# Notebook: an antibody Fv against a bacterial DUF523 protein

The target was a DUF523 domain-containing protein from bacteria; the name marks a domain of unknown function. The sequence used may be one domain of it.

Target sequence: MIFISACLVGQNVRYDGGNKLNNNLKKLVDQGIAKPICPEILGGLSTPRNPAEIVGGDGFDVLENKAKIIDNQGNDVTQEYVNGAMKALDTCQKMNCKTLILKSDSPTCSSENIYTGEFNGNKKQGVGIFSALLIKNGIQVYNEKNYNI

The site combined helix residues (Phe60, Asp61, Leu63, Glu64, Met86, Leu89, Gln93, Ile135, Lys136, Asn137), strand residues (Gln125, Gln140, Val141, Tyr142) and loop residues such as Asp58, Lys98 and Ser111. It therefore offered greasy patches, acidic spots and lysines close together.

The binder was an antibody Fv, one heavy and one light variable domain, numbered sequentially along each chain.

Starting heavy and light chains: VH: EVQLQESGPSLVKPSQTLSLTCSVTGDSFTYDLRSWIRKFPGNKLEYMGYIDSSGNTDYHPSLKSRISITRDTSKNQYYLQLNSVTTEDTATYYCASGTPIVWGAGTTVTVSS VL: DIVLTQSPATLSVTPGDSVSLSCRASQSVGRRVHWYQQKSHESPRLLIKYNNRLASGIPSRFSGSGSGTDFTLSINSVETEDFGMYFCQQAFSQIPTFGGGTKLEIK

Structure prediction before any mutation:
């Protein structure tokens, strides 16, 4: 069983209420090969919601209490994002999932680059909170640009 | 800060089962993998396998037919069983937690008649 | 299995020298490489996590670099406590693998 970021398969769960549909990935869900997952919705975050970035590091630093997830109005949403990522990990482990395809450029799902926490469009190397949890648990993480089924 | 301590026999005869226990204390992260790693004479390291927080296991392909990793969450312990050992299984065995790996103290097991 | 090849197998140096230890992977592992030090009669300890992140309590003379298939552990101005074995580990696959090690010894 493979999980894929829900917005990549057409669910309107992004912070702005939209999606980033990828038709090839949607076919995997339609065929029953993959299931959608959205850690932010599992954490109880609404759609729409204020966009958020990791401040002070990346997802690994958040897990170590060295960084925070801050929305664009200055609210600390770290606990909600961490809780959602942990629920998503639990779901993946109960299904014995070994591989995920997750949306790039997300404070939750990024596996290569994240926004800097300055809310200015700039990016840095690093992972989102869910990708950090998955990597710590030996699960392979791809994104929509590099996946290999 | 997690601490891991191995216990079990230091000598096992060929064809027998090697059984080791890892006692875990100071665990600060619920979702860490629990694993066994061994170091052969000559400094070769082999990651033998793990058990995750949901009880799923995965094993090194060369060991799948004879290894079992199990746990007792009420005792905060997990276990290695390695069946049908030979002298080539002589190694220092480490229990280990997470990735990056936090290593136990290690226990040397000799397989000899 | 992803094979990690460490070179050199042995590196003989004088305290104060700067050294680089190589780890090459048989396929890309991104940045998911960890480095461990093991001194005689001790368990391995983490030096560098995720290619270039210094572990807690590790002196800044240690650094990591690389990506993909080629990774380097650098020690700037080796101290006498640095002699021992160094192992790289890939954390890309579900079952990690280790390099064969580099022994850092006094010249």
């Amino acid at each position: 069983m493979i999980f894929i970021s829900a917005c990549l398969v057409g669910q309107n769960v992004r912070y702005d209420g939209g999606n980033k549909l990828n038709n090839n990935l949607k076919k995997l869900v339609d065929q029953g090969i993959a299931k959608p997952i959205c850690p932010e919705i599992l954490g109880g975050l609404s759609t729409p919601r204020n966009p958020a970035e990791i401040v002070g590091g990346d997802g690994f630093d958040v897990l170590e209490n060295k960084a925070k997830i801050i929305d664009n109005q200055g609210n600390d949403v770290t606990q909600e994002y961490v809780n959602g990522a942990m629920k998503a990990l639990d779901t993946c482990q109960k299904m014995n999932c070994k591989t995920l395809i997750l949306k790039s450029d997300s404070p939750t799902c990024s596996s290569e680059n994240i926004y800097t926490g300055e809310f200015n469009g700039n990016k840095k190397q690093g992972v989102g909170i869910f990708s950090a949890l998955l990597i710590k648990n030996g699960i392979q993480v791809y994104n929509e640009k590099n996946y290999n089924i | 800060e997690v601490q891991l301590q191995e216990s079990g026999p230091s000598l096992v005869k060929p064809s027998q089962t090697l059984s080791l226990t890892c006692s875990v204390t100071g665990d600060s992260f619920t979702y860490d993998l629990r694993s066994w790693i061994r170091k052969f004479p000559g400094n070769k390291l082999e990651y033998m396998g793990y058990i995750d927080s949901s009880g799923n296991t995965d094993y090194h392909p060369s060991l799948k037919s004879r290894i079992s990793i199990t746990r007792d969450t009420s005792k905060n312990q997990y276990y290695l069983q390695l069946n049908s050992v030979t002298t080539e299984d002589t190694a220092t065995y480490y229990c280990a937690s997470g990735t990056p790996i936090v290593w136990g103290a290690g226990t040397t097991v000799t397989v000899s008649s | 299995d992803i094979v990690l090849t460490q070179s050199p197998a042995t590196l003989s140096v004088t305290p104060g020298d700067s050294v680089s230890l190589s780890c090459r992977a048989s396929q890309s592992v991104g940045r998911r490489v960890h480095w461990y030090q093991q001194k005689s009669h001790e368990s391995p300890r983490l030096l560098i996590k995720y290619n270039n992140r210094l572990a807690s309590g590790i002196p800044s003379r240690f650094s990591g670099s690389g990506s993909g298939t080629d990774f380097t552990l650098s020690i700037n101005s080796v101290e006498t406590e640095d002699f021992g074995m160094y192992f790289c580990q890939q954390a890309f696959s579900q079952i990690p693998t280790f390099g064969g090690g580099t022994k850092l010894e006094i010249k």

Nothing here was measured: structures and binding outcomes alike are computational predictions. Each trial was compared with the current lead, at first the starting design.

## Trial 1: heavy F29I/light K49R

What was predicted to happen to binding with heavy F29I/light K49R was that it went down, by a large margin. The lead stayed as it was. In the lead, heavy Phe29 (CDR-H1) lay against target Met86, Leu133 and Lys136, while light Lys49 (framework) formed a salt bridge with target Glu64. The variant had no reliable modelled placement, so its new contacts could not be read. Isoleucine is still greasy and arginine still positive, so simple loss of character does not explain the drop, and the two changes were not separated.

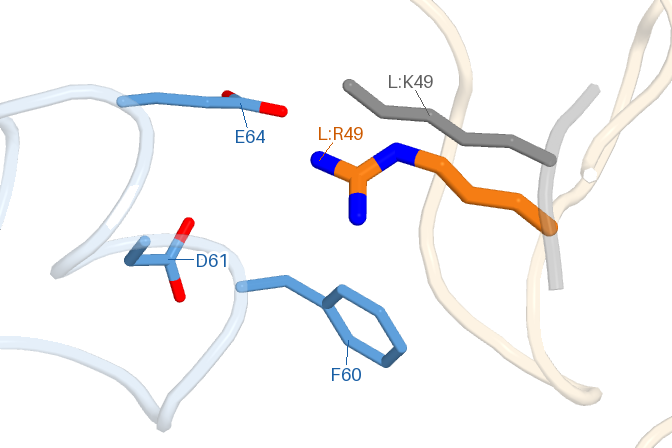
Close-up of light K49R, old side chain gray and new one orange, with target Phe60, Asp61 and Glu64 in blue. Here and below, any dashes link polar atoms that lie close in one sampled model; the text follows the consensus of the predictions, so the two can differ.

## Trial 2: heavy T57Y/light R53S

Predicted binding by the heavy T57Y/light R53S variant trailed that of the current lead by a wide gap, and neither change was kept. Heavy Thr57 (CDR-H2) had only grazed target Lys98. Light Arg53 (CDR-L2) had a salt bridge with target Asp58, which uncharged serine cannot form. That loss probably contributed, but the variant's placement was unreliable and the share due to tyrosine 57 is unknown.

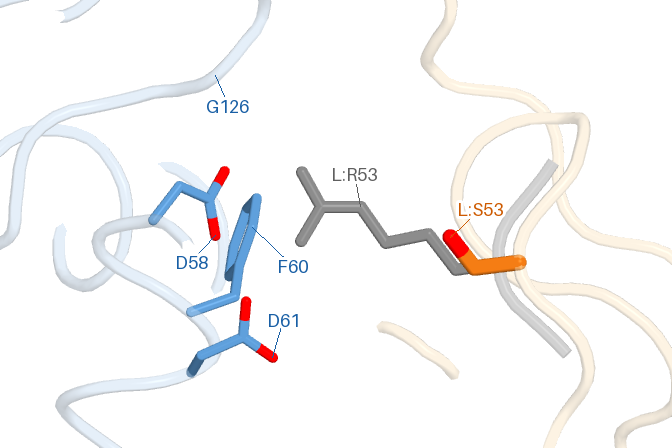
Close-up of light R53S, with target Asp58, Phe60, Asp61 and Gly126 drawn.

## Trial 3: heavy N56D/light F92A

In this model, heavy N56D/light F92A appeared to leave the binder much worse at binding the target. The lead was unchanged. The side chain of heavy Asn56 (CDR-H2) had hydrogen-bonded to the backbone of target Gln93 and rested on Asn96. Light Phe92 (CDR-L3) had made only slight contact with target Gln140. Aspartate swaps a neutral amide for a negative charge, which may have disturbed the Gln93 contact. No dependable variant structure was available to check this.

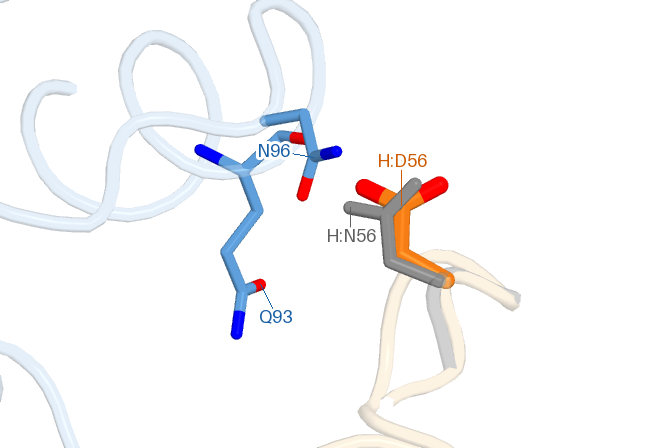
Close-up of heavy N56D, the variant laid onto the earlier design's pose, with target Gln93 and Asn96 drawn.

## Trial 4: heavy S54G/light F92A

What heavy S54G/light F92A produced, where the target is concerned, was far weaker predicted binding, so the lead carried on unaltered. Heavy Ser54 (CDR-H2) had lain against target Gln93, and glycine has no side chain to do so. Light F92A appeared here for the second time, again with a partner, so its own effect remained unisolated. The model again gave no trustworthy view of the new interface.

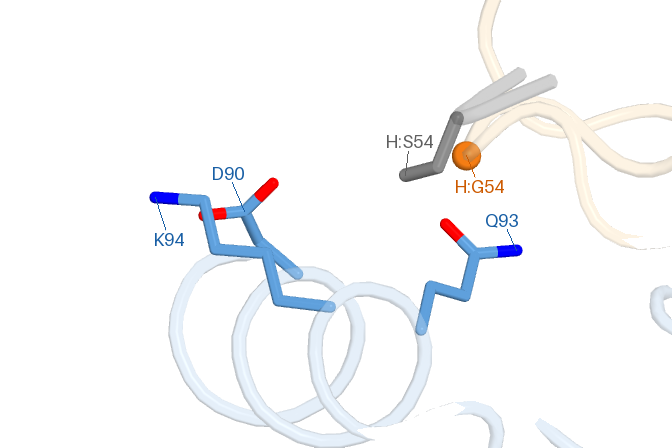
Close-up of heavy S54G, with target Asp90, Gln93 and Lys94 drawn.

## Trial 5: heavy F29K

It was the heavy F29K variant whose binding was assessed here, and that binding was predicted to be stronger than that of the current lead. Lysine 29 was carried forward. Phe29 had covered target Met86, Leu133 and Lys136; Lys29 only brushed target Leu63. Neighboring heavy Tyr31 gained packing on Leu133 and Lys136 while giving up Leu89, and heavy Asn56 lost its contact with Asn96. Tyr31 may have partly filled the role of the lost phenylalanine, though the contacts do not fully account for the gain. As the only change, F29K owns this result.

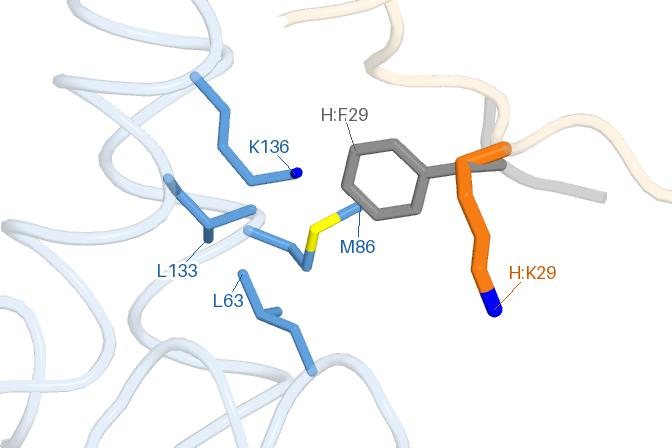
Close-up of heavy F29K, with target Leu63, Met86, Leu133 and Lys136 drawn.

## Trial 6: light G30Q/Q94H/I95L

The light G30Q/Q94H/I95L variant was a keeper, predicted to bind the target better; all three changes joined the lead. Gly30 (CDR-L1) had no steady target contact, and Gln30 lightly touched target Val141 and Asn146. Gln94 (CDR-L3) gave up its side-chain hydrogen bond to the Lys98 backbone, and His94 made only light contacts with Lys98, Gly138 and Gln140. Residue 95 (CDR-L3) had no steady contact before or after. Elsewhere, light Arg32 gained a side-chain hydrogen bond to the Ser111 backbone, and light Phe92 settled against Tyr142. These gains may explain the improvement, but not which change brought it.

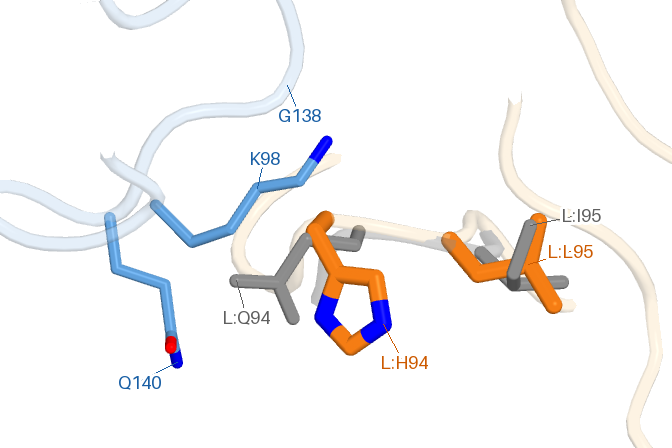
Close-up of light Q94H and I95L, with target Lys98, Gly138 and Gln140 drawn.

## Trial 7: heavy D32Y/G98D

What was predicted to happen to binding with heavy D32Y/G98D was that it went up, and both changes were retained. Asp32 (CDR-H1) had no steady target contact; Tyr32 grazed Asn137. Position 98 (CDR-H3) had none either way. Light Arg53 gained a salt bridge with target Asp61, while heavy Thr99 lost its backbone hydrogen bond to Lys136. The contacts at the changed positions do not explain the gain, nor say how to divide it.

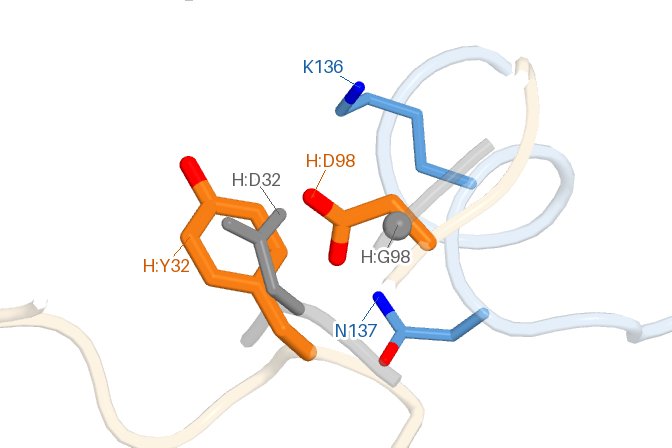
Close-up of heavy D32Y and G98D, with target Lys136 and Asn137 drawn.

## Trial 8: heavy Y31D/light N52I/H94P

Predicted binding by the heavy Y31D/light N52I/H94P variant trailed that of the current lead, and the changes were dropped. Heavy Tyr31 (CDR-H1) had packed on target Met86 and Leu89 and made a backbone hydrogen bond to Asn137; Asp31 merely touched Asn137. A small, charged side chain suits a greasy patch poorly, a likely part of the loss. Light residue 52 (CDR-L2) grazed Gln125 before and after. Light Pro94 kept contact with Lys98 and added Gln140, and light Arg53 gained a salt bridge with Glu64, yet these did not rescue the prediction.

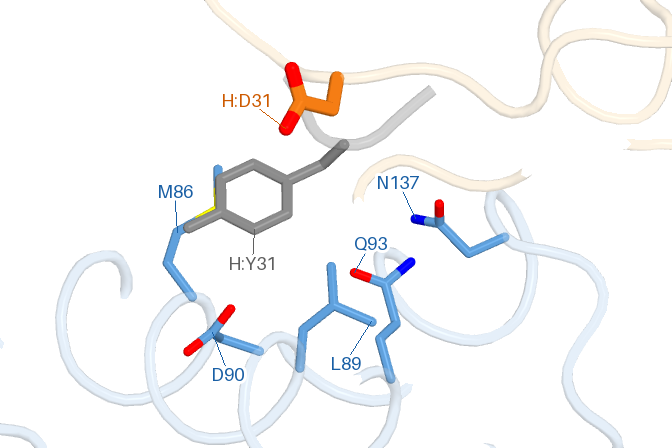
Close-up of heavy Y31D, with target Met86, Leu89, Asp90, Gln93 and Asn137 drawn.

## Trial 9: light R53Q/S93H

In this model, light R53Q/S93H appeared to leave the binder worse at binding the target; the lead was not replaced. Arg53 had salt bridges with Asp58 and Asp61 and lay against Phe60, whereas neutral Gln53 had no steady contact. His93 (CDR-L3) gained a hydrogen bond to Gln140, where Ser93 had only grazed it and Gly138. Heavy Tyr32 and Thr99 also picked up contacts with Lys136. Losing the positive charge beside two aspartates plausibly outweighed these gains.

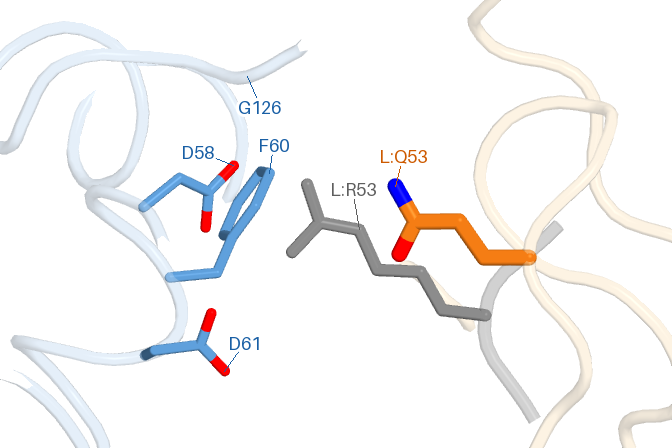
Close-up of light R53Q, with target Asp58, Phe60, Asp61 and Gly126 drawn.

## Trial 10: heavy Y32R/L33F/light F92H

What heavy Y32R/L33F/light F92H produced, where the target is concerned, was much weaker predicted binding, and the lead held. Heavy Tyr32 had grazed target Asn137, and heavy Leu33 (CDR-H1) had packed on it. Light Phe92 had lain against Gln140 and Tyr142. Histidine is smaller and more polar than phenylalanine, which may have hurt that packing. With three changes and no reliable variant placement, blame cannot be assigned.

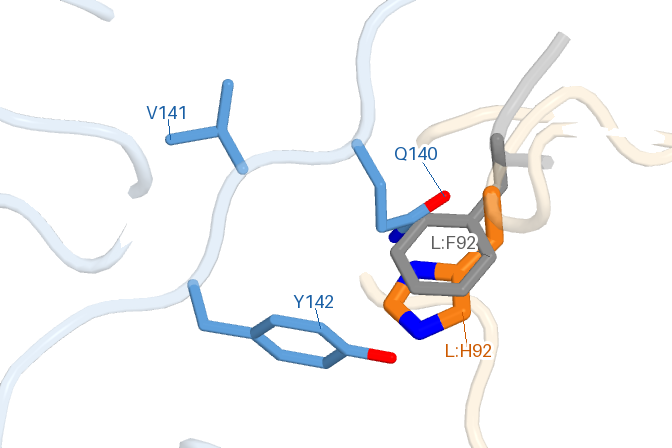
Close-up of light F92H, with target Gln140, Val141 and Tyr142 drawn.

## Trial 11: light R31L/Y50W

It was the light R31L/Y50W variant whose binding was assessed here, and that binding was predicted to be stronger than that of the current lead. Both changes were carried forward. Leu31 (CDR-L1) still packed on target Gln125, as Arg31 had. Trp50 (CDR-L2) kept Tyr50's contacts with Phe60 and Ile135, and its larger aromatic surface may suit them. Heavy Lys29 also gained a side-chain hydrogen bond to the Leu63 backbone. The two changes were not tested apart.

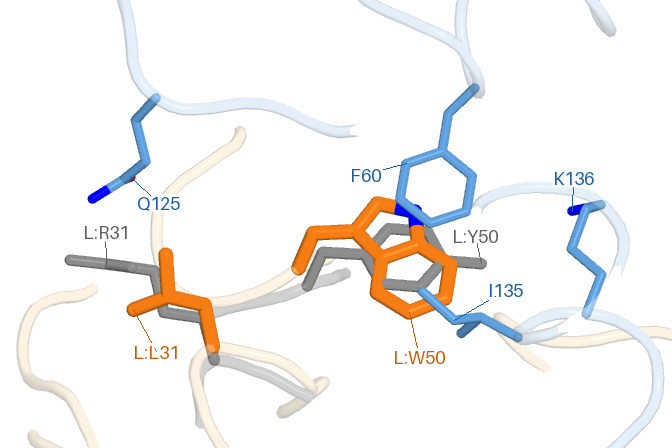
Close-up of light Y50W and R31L, with target Phe60, Gln125, Ile135 and Lys136 drawn.

## Trial 12: heavy D52L/light R53Y

The heavy D52L/light R53Y variant was a drop, predicted to bind the target far worse; the lead remained. Heavy Asp52 (CDR-H2) had packed on target Gln93, and light Arg53 had bridged Asp58 and Asp61. Tyrosine cannot replace those salt bridges, and leucine replaces a polar side chain beside a polar glutamine. Either could have mattered, but the variant's contacts were not reliably modelled.

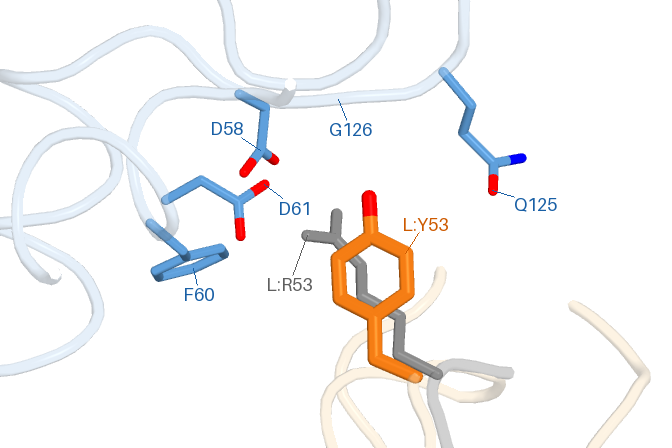
Close-up of light R53Y, the variant laid onto the earlier design's pose, with target Asp58, Phe60, Asp61, Gln125 and Gly126 drawn.

## Trial 13: heavy Y50N/light W50L

What was predicted to happen to binding with heavy Y50N/light W50L was that it went down, so neither change was adopted. Heavy Tyr50 (CDR-H2) had hydrogen-bonded to target Lys98; Asn50 had no steady contact, though heavy Asp58 gained a salt bridge with that lysine. Light Leu50 kept Phe60 but lost Ile135, and heavy Lys29 lost its hydrogen bond to the Leu63 backbone. Reduced reach at both changed positions is a plausible cause.

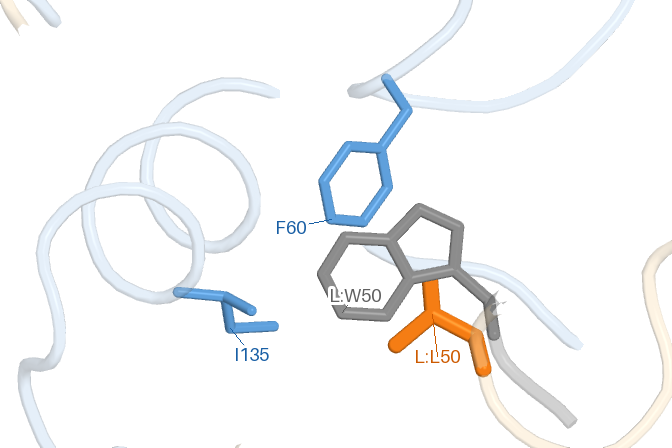
Close-up of light W50L, with target Phe60 and Ile135 drawn.

## Trial 14: heavy S54L/N56D/light R53K

Predicted binding by the heavy S54L/N56D/light R53K variant trailed that of the current lead by a large margin, and the changes were rejected. Heavy Ser54 and Asn56 had both engaged target Gln93, with Asn56 also on Asn96; light Arg53 had bridged Asp58 and Asp61. Lysine keeps the positive charge, so charge loss at 53 cannot be the reason. Trouble around Gln93 is possible, but no dependable placement showed it.

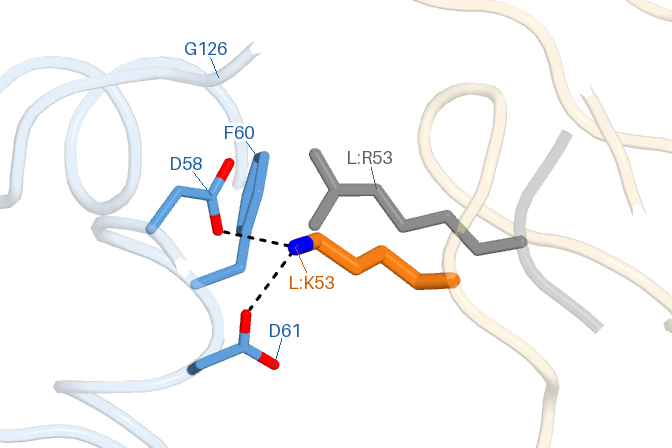
Close-up of light R53K, with target Asp58, Phe60, Asp61 and Gly126 drawn.

## The final lead

The best design overall was the lead set in trial 11, carrying heavy F29K/D32Y/G98D and light G30Q/R31L/Y50W/Q94H/I95L. It was predicted to bind far better than the start.

Final heavy and light chains: VH: EVQLQESGPSLVKPSQTLSLTCSVTGDSKTYYLRSWIRKFPGNKLEYMGYIDSSGNTDYHPSLKSRISITRDTSKNQYYLQLNSVTTEDTATYYCASDTPIVWGAGTTVTVSS VL: DIVLTQSPATLSVTPGDSVSLSCRASQSVQLRVHWYQQKSHESPRLLIKWNNRLASGIPSRFSGSGSGTDFTLSINSVETEDFGMYFCQQAFSHLPTFGGGTKLEIK

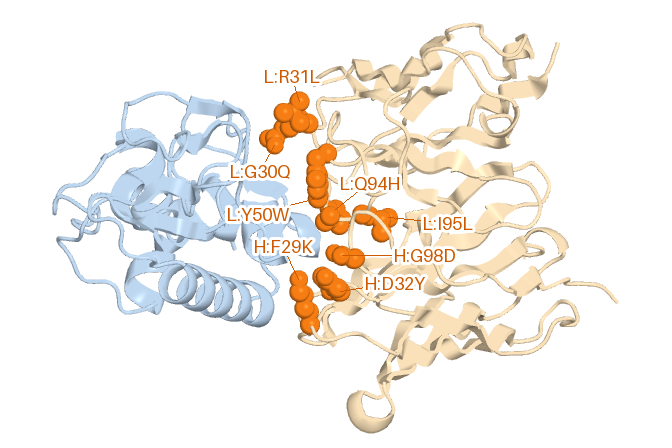
The whole final complex, target pale blue and binder pale orange, with side chains that differ from the start shown as orange spheres.

## What this target wants from a binder

The predictions favored a polar heavy CDR-H2 around target Gln93 and Asn96: Asp52, Ser53, Ser54 and Asn56, with Tyr50 reaching Lys98. Every trial altering 52, 54 or 56 did worse, though always alongside other changes. In CDR-H1, Tyr31 suited the patch at Met86 and Leu133, and aspartate there looked unwise. Lysine at 29 was favored on its own evidence, and its final model showed a hydrogen bond to the Leu63 backbone. Asp98 in CDR-H3 formed a modelled salt bridge with Lys136 in the final lead, a sensible pairing of charges, although its separate benefit was never tested.

On the light chain, arginine at 53 was favored beside Asp58 and Asp61. Serine, glutamine, tyrosine and lysine all appeared in weaker variants, so positive charge alone may not suffice, but each had a partner change. A broad aromatic at 50 suited Phe60 and Ile135, with tryptophan favored over leucine in paired tests. Phe92 belonged against Gln140 and Tyr142; alanine and histidine appeared only in poorer combinations. Lys49 was best left facing Glu64.

The predictions therefore advise against stripping charge from light 53, shrinking the aromatics at heavy 31 or light 50, or disturbing the polar CDR-H2 contacts. Where changes came together, single-change tests would be needed to settle which one mattered.